# A minibinder for glutaredoxin-2, swap by swap

## The starting design and how it sat

Our starting point was a helical minibinder of 77 residues, set against mitochondrial glutaredoxin-2. Every structure and every change in binding described here was predicted by a computational model, and none was measured.

The target: MGNQSSSDPEQLSMSKEFVEATIRDNKVVVFSKTYCPYCKMAKQQLNKYKGKYKEEPLIIEIENRKDCEQIQAILGKITGGRTVPRVFINGKCIGGGSETKAAEDSGQLKVMLSDAGAI

The starting binder: NDRRLVRQLTAVERQIQAAPTPALVRRFEALMRRLRGPGWRSEVLDLYLAGRVDDLDDVRSSVAFHYFQFMEAYRRQ

This is the structural model for those sequences.
């Protein structure tokens, strides 16, 4: 009874609405799986701003969701990459774990978070 | 020697990126244990070999992470 089919139009529509609303309504969103090392890397970079957040990042762990495959398919269509993590700041995808770390290393992550009003 | 093992690790990583299989993942783990020590483990790869990871991209991603982490440390020696 695990995952629903990615071809079910009603389930895909509901998952699409969830993904789009989540990205729209939250300043920082990470679609993640708890066991994924790149997801842990992305979280580590964002956690460097712990204590400074006006709005905490919203972490969506998807590996145990029934619509996990649909969420990943939707992320693939809207970002060009279906793998986790997918990191969004102010509604814009900044990439995955490597891109988040690169943004932190360049100082750009702080700028993106500040521009979004997240810090 | 380590150079030969690193060449084998690189080849296995590329093969896994193309098409993960349990045999390739076991080879990757065996090489990592020879290079990093017998206690080296990966949660995702262990779960995959136990039949508990459905998304092969999770396997690819985890192998890439461990491979590039290893290569970064290796280059600094």
């Amino acid at each position: 009874m695990g995952n629903q089919s990615s071809s079910d139009p009603e389930q895909l529509s509901m998952s699409k609405e969830f993904v789009e609303a989540t990205i729209r309504d939250n300043k920082v969103v990470v679609f993640s799986k708890t066991y994924c090392p790149y997801c842990k890397m992305a979280k580590q970079q964002l956690n460097k701003y712990k204590g400074k957040y006006k709005e905490e990042p919203l972490i969506i762990e998807i590996e145990n969701r029934k619509d996990c495959e649909q969420i990943q398919a939707i992320l693939g269509k809207i970002t060009g990459g279906r793998t986790v993590p997918r990191v969004f700041i102010n509604g814009k995808c900044i990439g995955g774990g490597s891109e988040t770390k690169a943004a932190e290393d360049s100082g750009q992550l702080k700028v993106m978070l500040s521009d979004a009003g997240a810090i | 020697n380590d150079r030969r093992l690193v060449r084998q690790l690189t080849a296995v990583e590329r093969q896994i990126q193309a098409a993960p299989t349990p045999a390739l993942v076991r080879r990757f783990e065996a090489l990592m244990r020879r290079l990093r020590g017998p206690g080296w483990r990966s949660e995702v790869l262990d779960l995959y070999l136990a039949g508990r990871v459905d998304d092969l991209d999770d396997v690819r991603s985890s192998v890439a992470f461990h491979y590039f982490q290893f290569m970064e440390a290796y280059r600094r020696q």

The binder met the target with its third and fourth helices and the loop between them. From helix 3, V44 rested on Y35, in a target loop, while E43 formed a salt bridge with target K40. Binder D55 and D58 both paired with target K33, and D58 also hydrogen-bonded to Y35. Along helix 4, D57 touched target T83, S62 lay against target P37, and F65 covered a helical patch of the target made of P37, Y38 and M41.

Each round changed the binder, beginning from the running best, and was judged against that design.

## Around the target's Y35 and P37

Round 1 was V44A, shortening the valine that rested on target Y35. This swap in the binder greatly weakened predicted binding, and the start remained the running best. The model could no longer place the binder reliably. In this starting context, the valine's extra methyl groups may have helped seat helix 3.

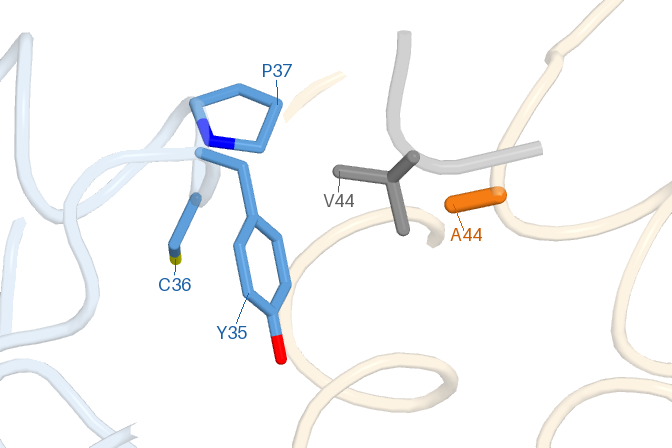
V44A near target Y35, C36 and P37, with the old side chain in gray, the new one in orange and target residues in blue. Dashes in these pictures mark polar contacts in a single prediction; the description keeps to bonds found in a majority of the models.

Round 2 combined D58G and F65L, changing the aspartate that held target K33 and Y35 and the ring that covered target P37, Y38 and M41. This variant's computed binding was far weaker than that of the running best, and it was dropped. No dependable pose emerged. Losing either the charge or the ring could have mattered, and this round could not separate them.

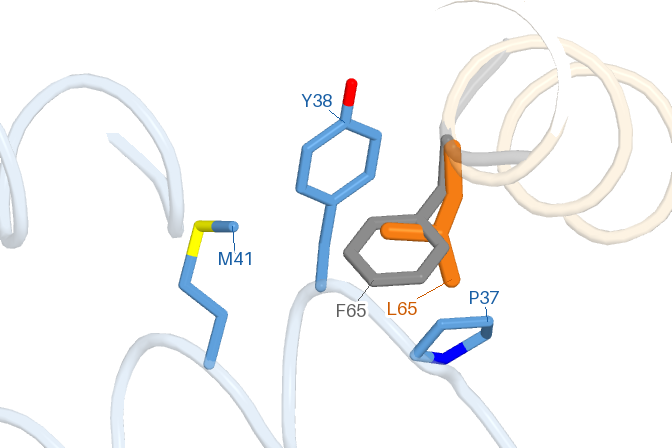
F65L laid onto the earlier design's pose, beside target P37, Y38 and M41.

Round 3, S62A, took the hydroxyl off the helix 4 serine lying against target P37. The model said this strengthened the interface greatly, and S62A was carried forward. The alanine still met P37, and binder V44 now reached that proline too. Alanine favors a helix, and its methyl group probably suited the nonpolar proline ring better than a hydroxyl did.

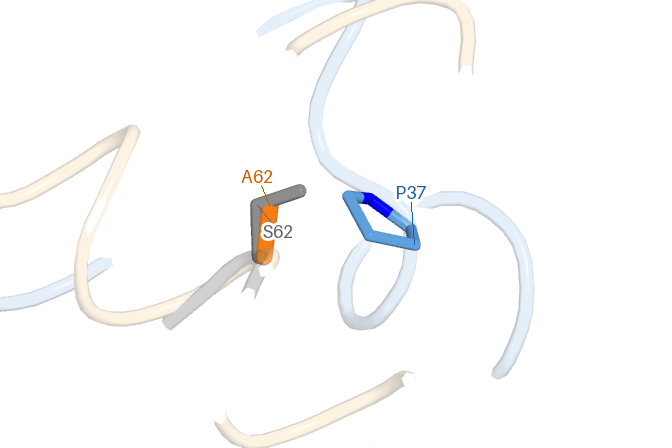
S62A beside target P37.

## Helix 4 and the charged contacts

Round 4 moved next door with S61T, where the serine had only grazed target C36 and Y38. Honestly, this mutant looked like a step backward in the prediction, and it was set aside. The threonine did settle against Y38, so added contact was no guarantee of a gain. Its branched side chain may have fitted the helix less comfortably.

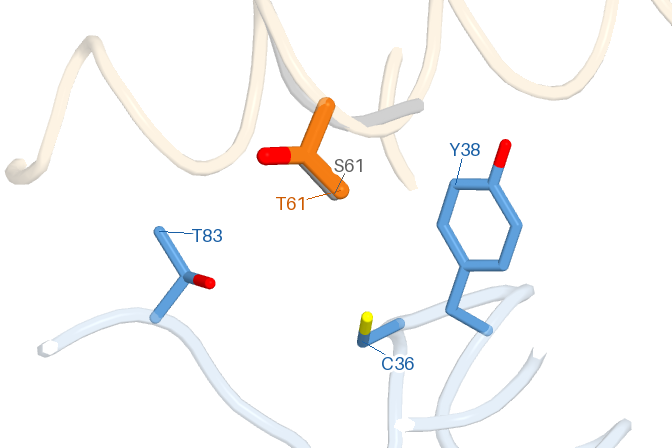
S61T with target C36, Y38 and T83.

In round 5, D58K reversed the charge of the residue that paired with target K33 and hydrogen-bonded to target Y35. The swap sharply weakened modelled binding and was discarded. The binder had no well-defined placement, plausibly because a salt bridge had given way to repulsion between lysines.

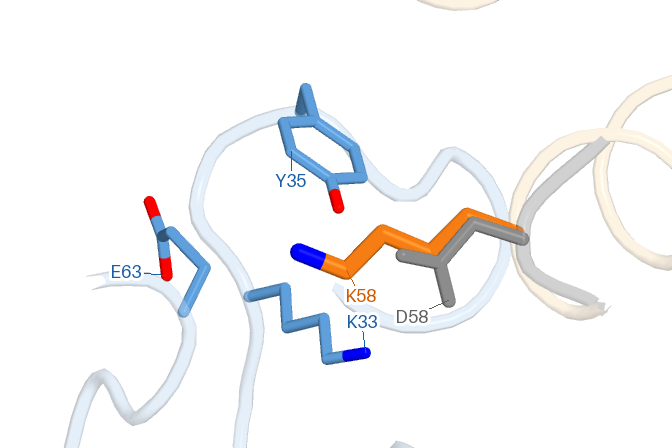
D58K laid onto the earlier design's pose, with target K33, Y35 and E63.

Round 6 brought E43N and S61L together. The glutamate had bridged to target K40 and leaned on target Y35, while the serine had brushed target C36 and Y38. Here predicted binding was much weaker than that of the running best, which stayed in place. The model found no convincing arrangement. Leucine may have crowded the interface, or asparagine may have served helix 3 poorly, but we cannot tell which.

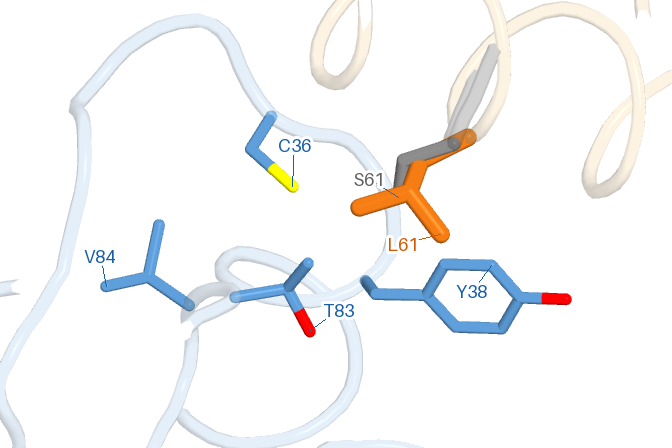
S61L among target C36, Y38, T83 and V84.

Round 7, F68Y, added a hydroxyl to a helix 4 ring that only just reached target Y38. The model said the interface was about as strong as before, so the swap was not kept. The tyrosine made no lasting contact, suggesting that its hydroxyl found no partner on the target.

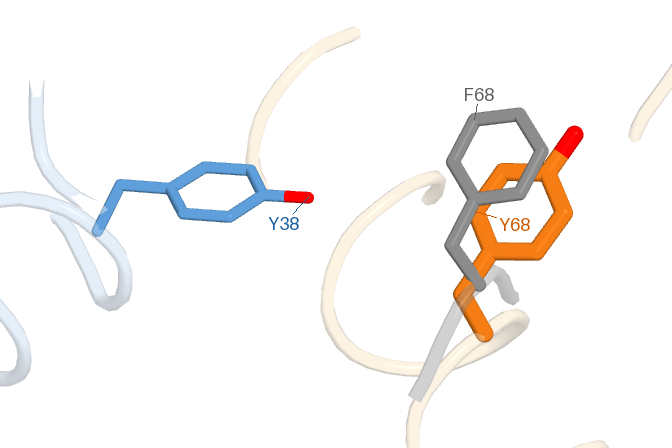
F68Y near target Y38.

Round 8 was F65I, replacing the ring over target P37, Y38 and M41. Frankly, the mutant looked like a long step backward in predicted binding, and phenylalanine stayed. No trustworthy pose remained. Isoleucine is hydrophobic too, but it branches near the backbone and probably could not spread across the patch as a flat ring could.

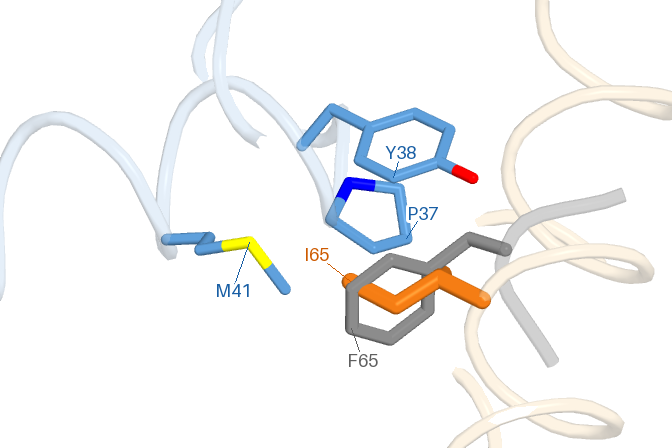
F65I with target P37, Y38 and M41.

## An outlying loop and the P37 patch

Round 9, A19G, changed a binder loop residue that had no regular contact with the target. This swap strengthened predicted binding and joined the running best. The glycine made no regular contact either, so the interface offered no explanation. Perhaps its backbone freedom eased the loop.

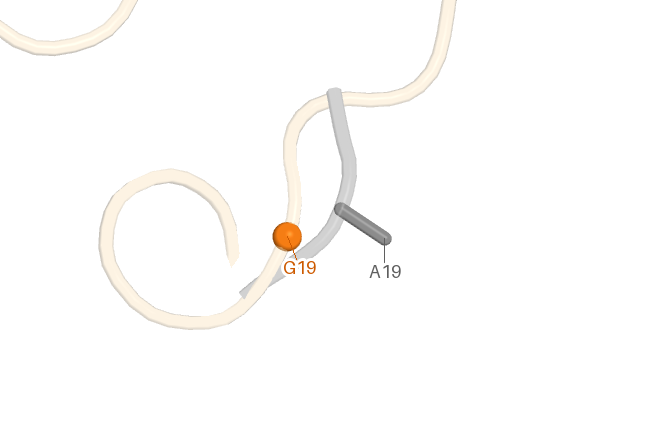
A19G, with no target residue close enough to be drawn.

Round 10 tested F65L alone, again at the ring covering target P37, Y38 and M41. This variant's computed binding fell far below that of the running best, and it went no further. Yet the leucine touched the same target residues. Apparently reaching them was not enough, and the breadth of an aromatic face mattered.

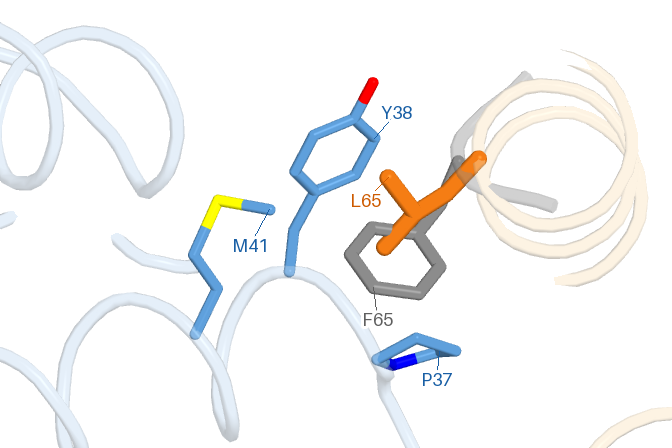
F65L against target P37, Y38 and M41.

Round 11, A62I, enlarged the alanine sitting on target P37. The model said this weakened the interface severely, so alanine remained. The binder could not be positioned with any certainty. Taken with the serine result, that suggested a tight space with room for only a small nonpolar group.

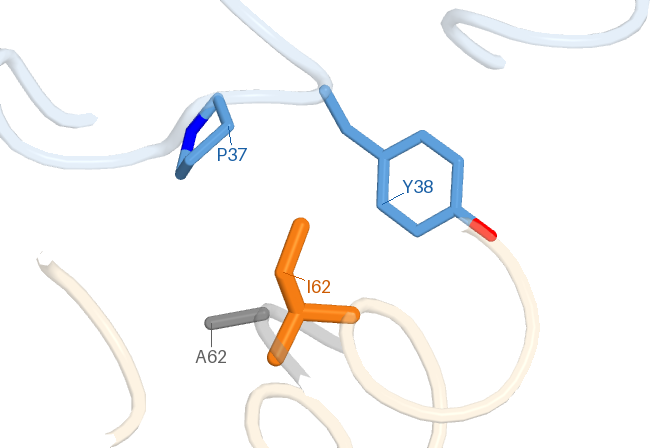
A62I beside target P37 and Y38.

Round 12 paired V44A with D54H. The valine by now touched target Y35 and P37, while the aspartate, in the loop before helix 4, had no persistent target contact. Honestly, this mutant looked like an improvement in the prediction, and both swaps were carried forward. A44 kept Y35 but no longer reached P37, and H54 found no stable partner. Elsewhere, binder V53 came onto target Y35 and binder H66 onto target P37, hinting at a small shift in seating.

Remember that V44A alone had fared very badly in round 1. The difference could have come from D54H, or from the S62A and A19G already present, so neither new swap could claim the credit.

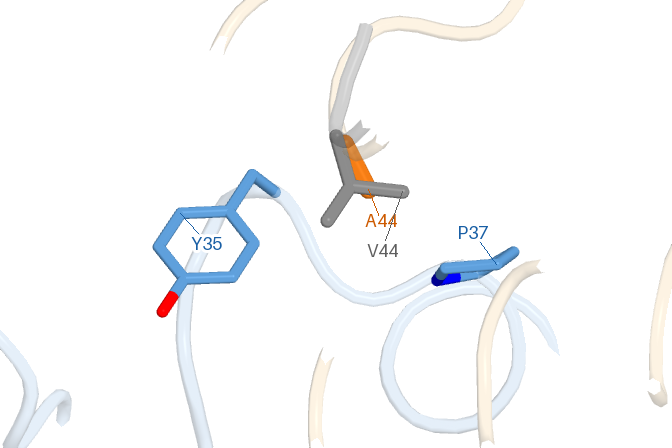
V44A with target Y35 and P37.

## The side facing the target's Y38

Round 13, F65W, put a larger ring where phenylalanine covered target P37, Y38 and M41. The swap left predicted binding about as it was and was not adopted. Tryptophan held the same patch, although binder H66 lost touch with P37. This fitted the idea that the patch preferred an aromatic face, with nothing gained from extra size.

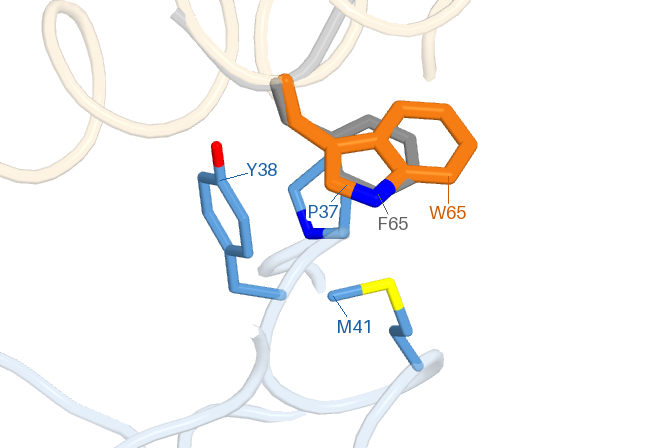
F65W over target P37, Y38 and M41.

Round 14 was F68H, at a phenylalanine that by then had no consistent contact with the target. This variant's modelled binding was stronger than that of the running best, and it took over. The histidine only skimmed target Y38, too little to explain the gain. A smaller, more polar ring may have suited the edge of the interface better than phenylalanine or tyrosine.

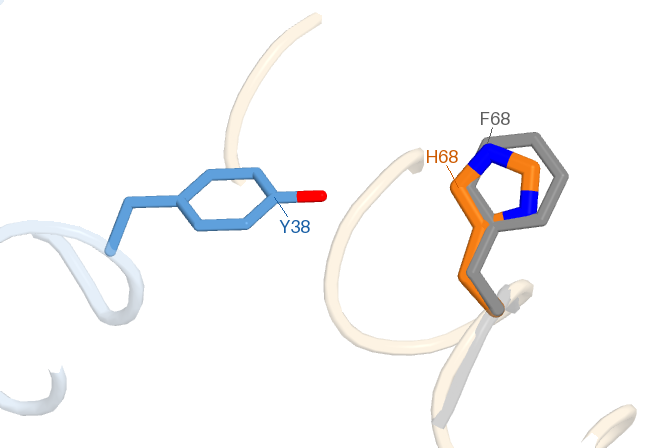
F68H near target Y38.

Round 15 combined V53L, at the loop valine on target Y35, with F65M, at the ring on target P37, Y38 and M41. The model said the pair weakened the interface, and neither swap was kept. Both new side chains retained the old partners. Earlier rounds made the missing aromatic ring a reasonable suspect, though V53L was never tested alone.

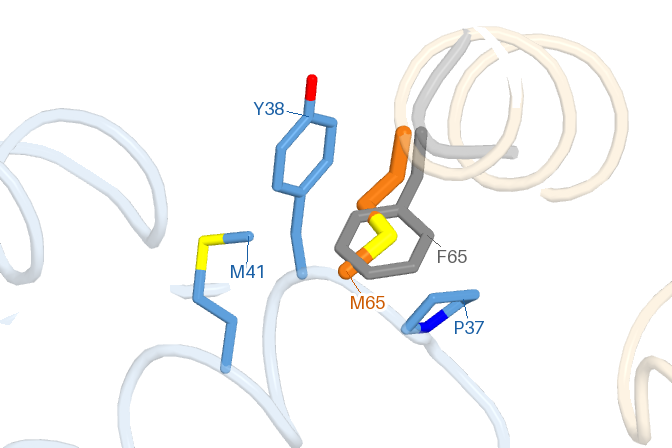
F65M with target P37, Y38 and M41.

## The rim around the target's Y35 and P37

Round 16, A44N, put an amide in place of the alanine against target Y35. In the prediction, this mutant looked like a step backward, and alanine stayed. Asparagine still touched Y35, but a polar group with little liking for helices was probably a poorer fit there.

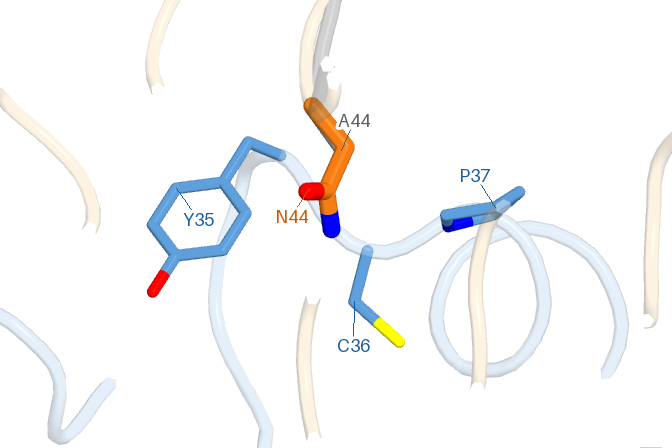
A44N near target Y35, C36 and P37.

Round 17, V53M, lengthened the loop residue resting on target Y35. The swap left computed binding essentially unchanged, and valine was retained. Methionine also lay on the tyrosine, suggesting that this position could accommodate different hydrophobic shapes.

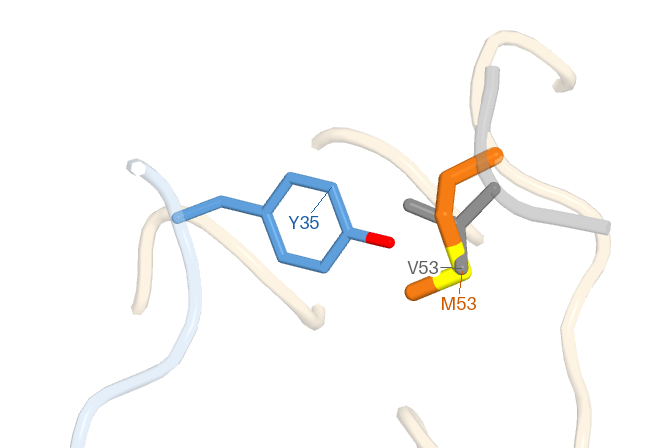
V53M beside target Y35.

Round 18, H66S, removed the helix 4 histidine ring that touched target P37. This variant's predicted binding was on par with that of the running best, which stood. Serine made no sustained contact with the target, so the histidine's contact had probably contributed little.

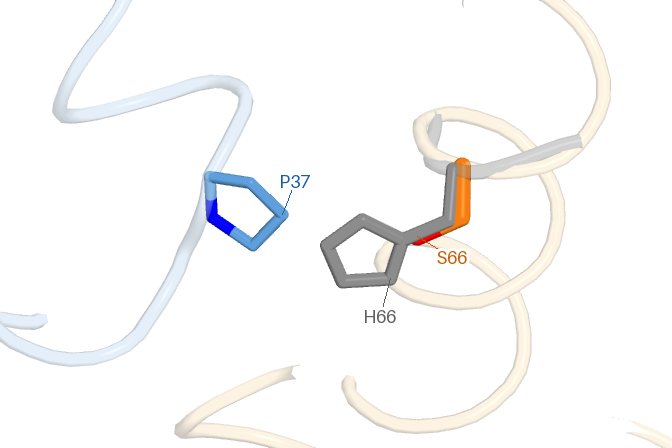
H66S near target P37.

Round 19, E43R, reversed the charge of the glutamate that bridged to target K40 and leaned on target Y35. The model said the interface kept about the same strength, and the swap was not taken up. Arginine gave up the salt bridge but stayed on Y35 and hydrogen-bonded to target T34, including its backbone. Those bonds may have made up for the lost charge pair.

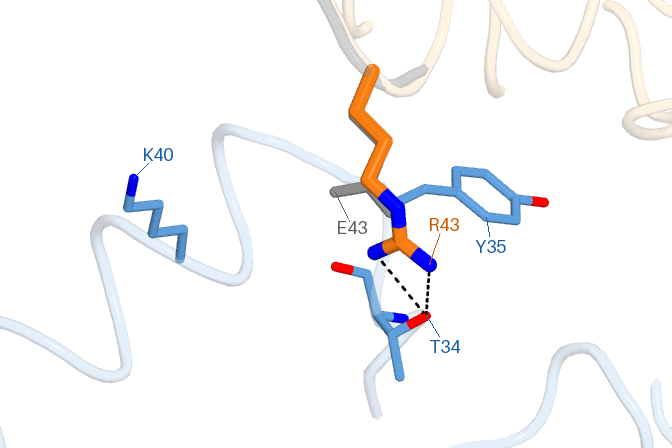
E43R with target T34, Y35 and K40.

## The whole interface

The overall best was the design from round 14, carrying A19G, V44A, D54H, S62A and F68H. Its predicted binding was far stronger than that of the start, and its interface was modelled with confidence.

Its sequence: NDRRLVRQLTAVERQIQAGPTPALVRRFEALMRRLRGPGWRSEALDLYLAGRVHDLDDVRSAVAFHYHQFMEAYRRQ

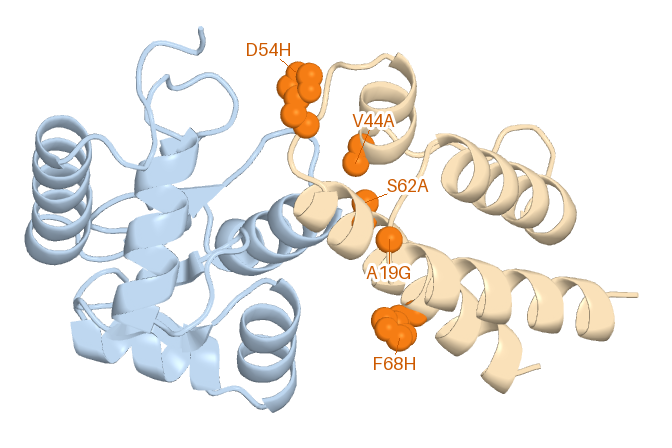
The whole final complex, with the target in pale blue, the binder in pale orange and the side chains that differ from the start as orange spheres.

So what did this target want from a binder? On helix 4, the predictions favored an aromatic ring at position 65, either phenylalanine or tryptophan, over target P37, Y38 and M41. They favored a small, nonpolar alanine at 62 against P37, and keeping the aspartate at 58 that engaged target K33 and Y35, with binder D55 also pairing with K33.

Around target Y35, the best design placed the nonpolar A44, L47 and V53, although alanine at 44 was favored only in the company of other swaps. There was some latitude in the binder for arginine at 43, methionine at 53 or serine at 66. Glycine at 19 and histidine at 68 helped for reasons the contacts did not reveal.

The predictions argued against an aliphatic side chain at binder position 65, bulk at 62, a positive charge at 58, asparagine at 44 and, more tentatively, anything larger than serine at 61.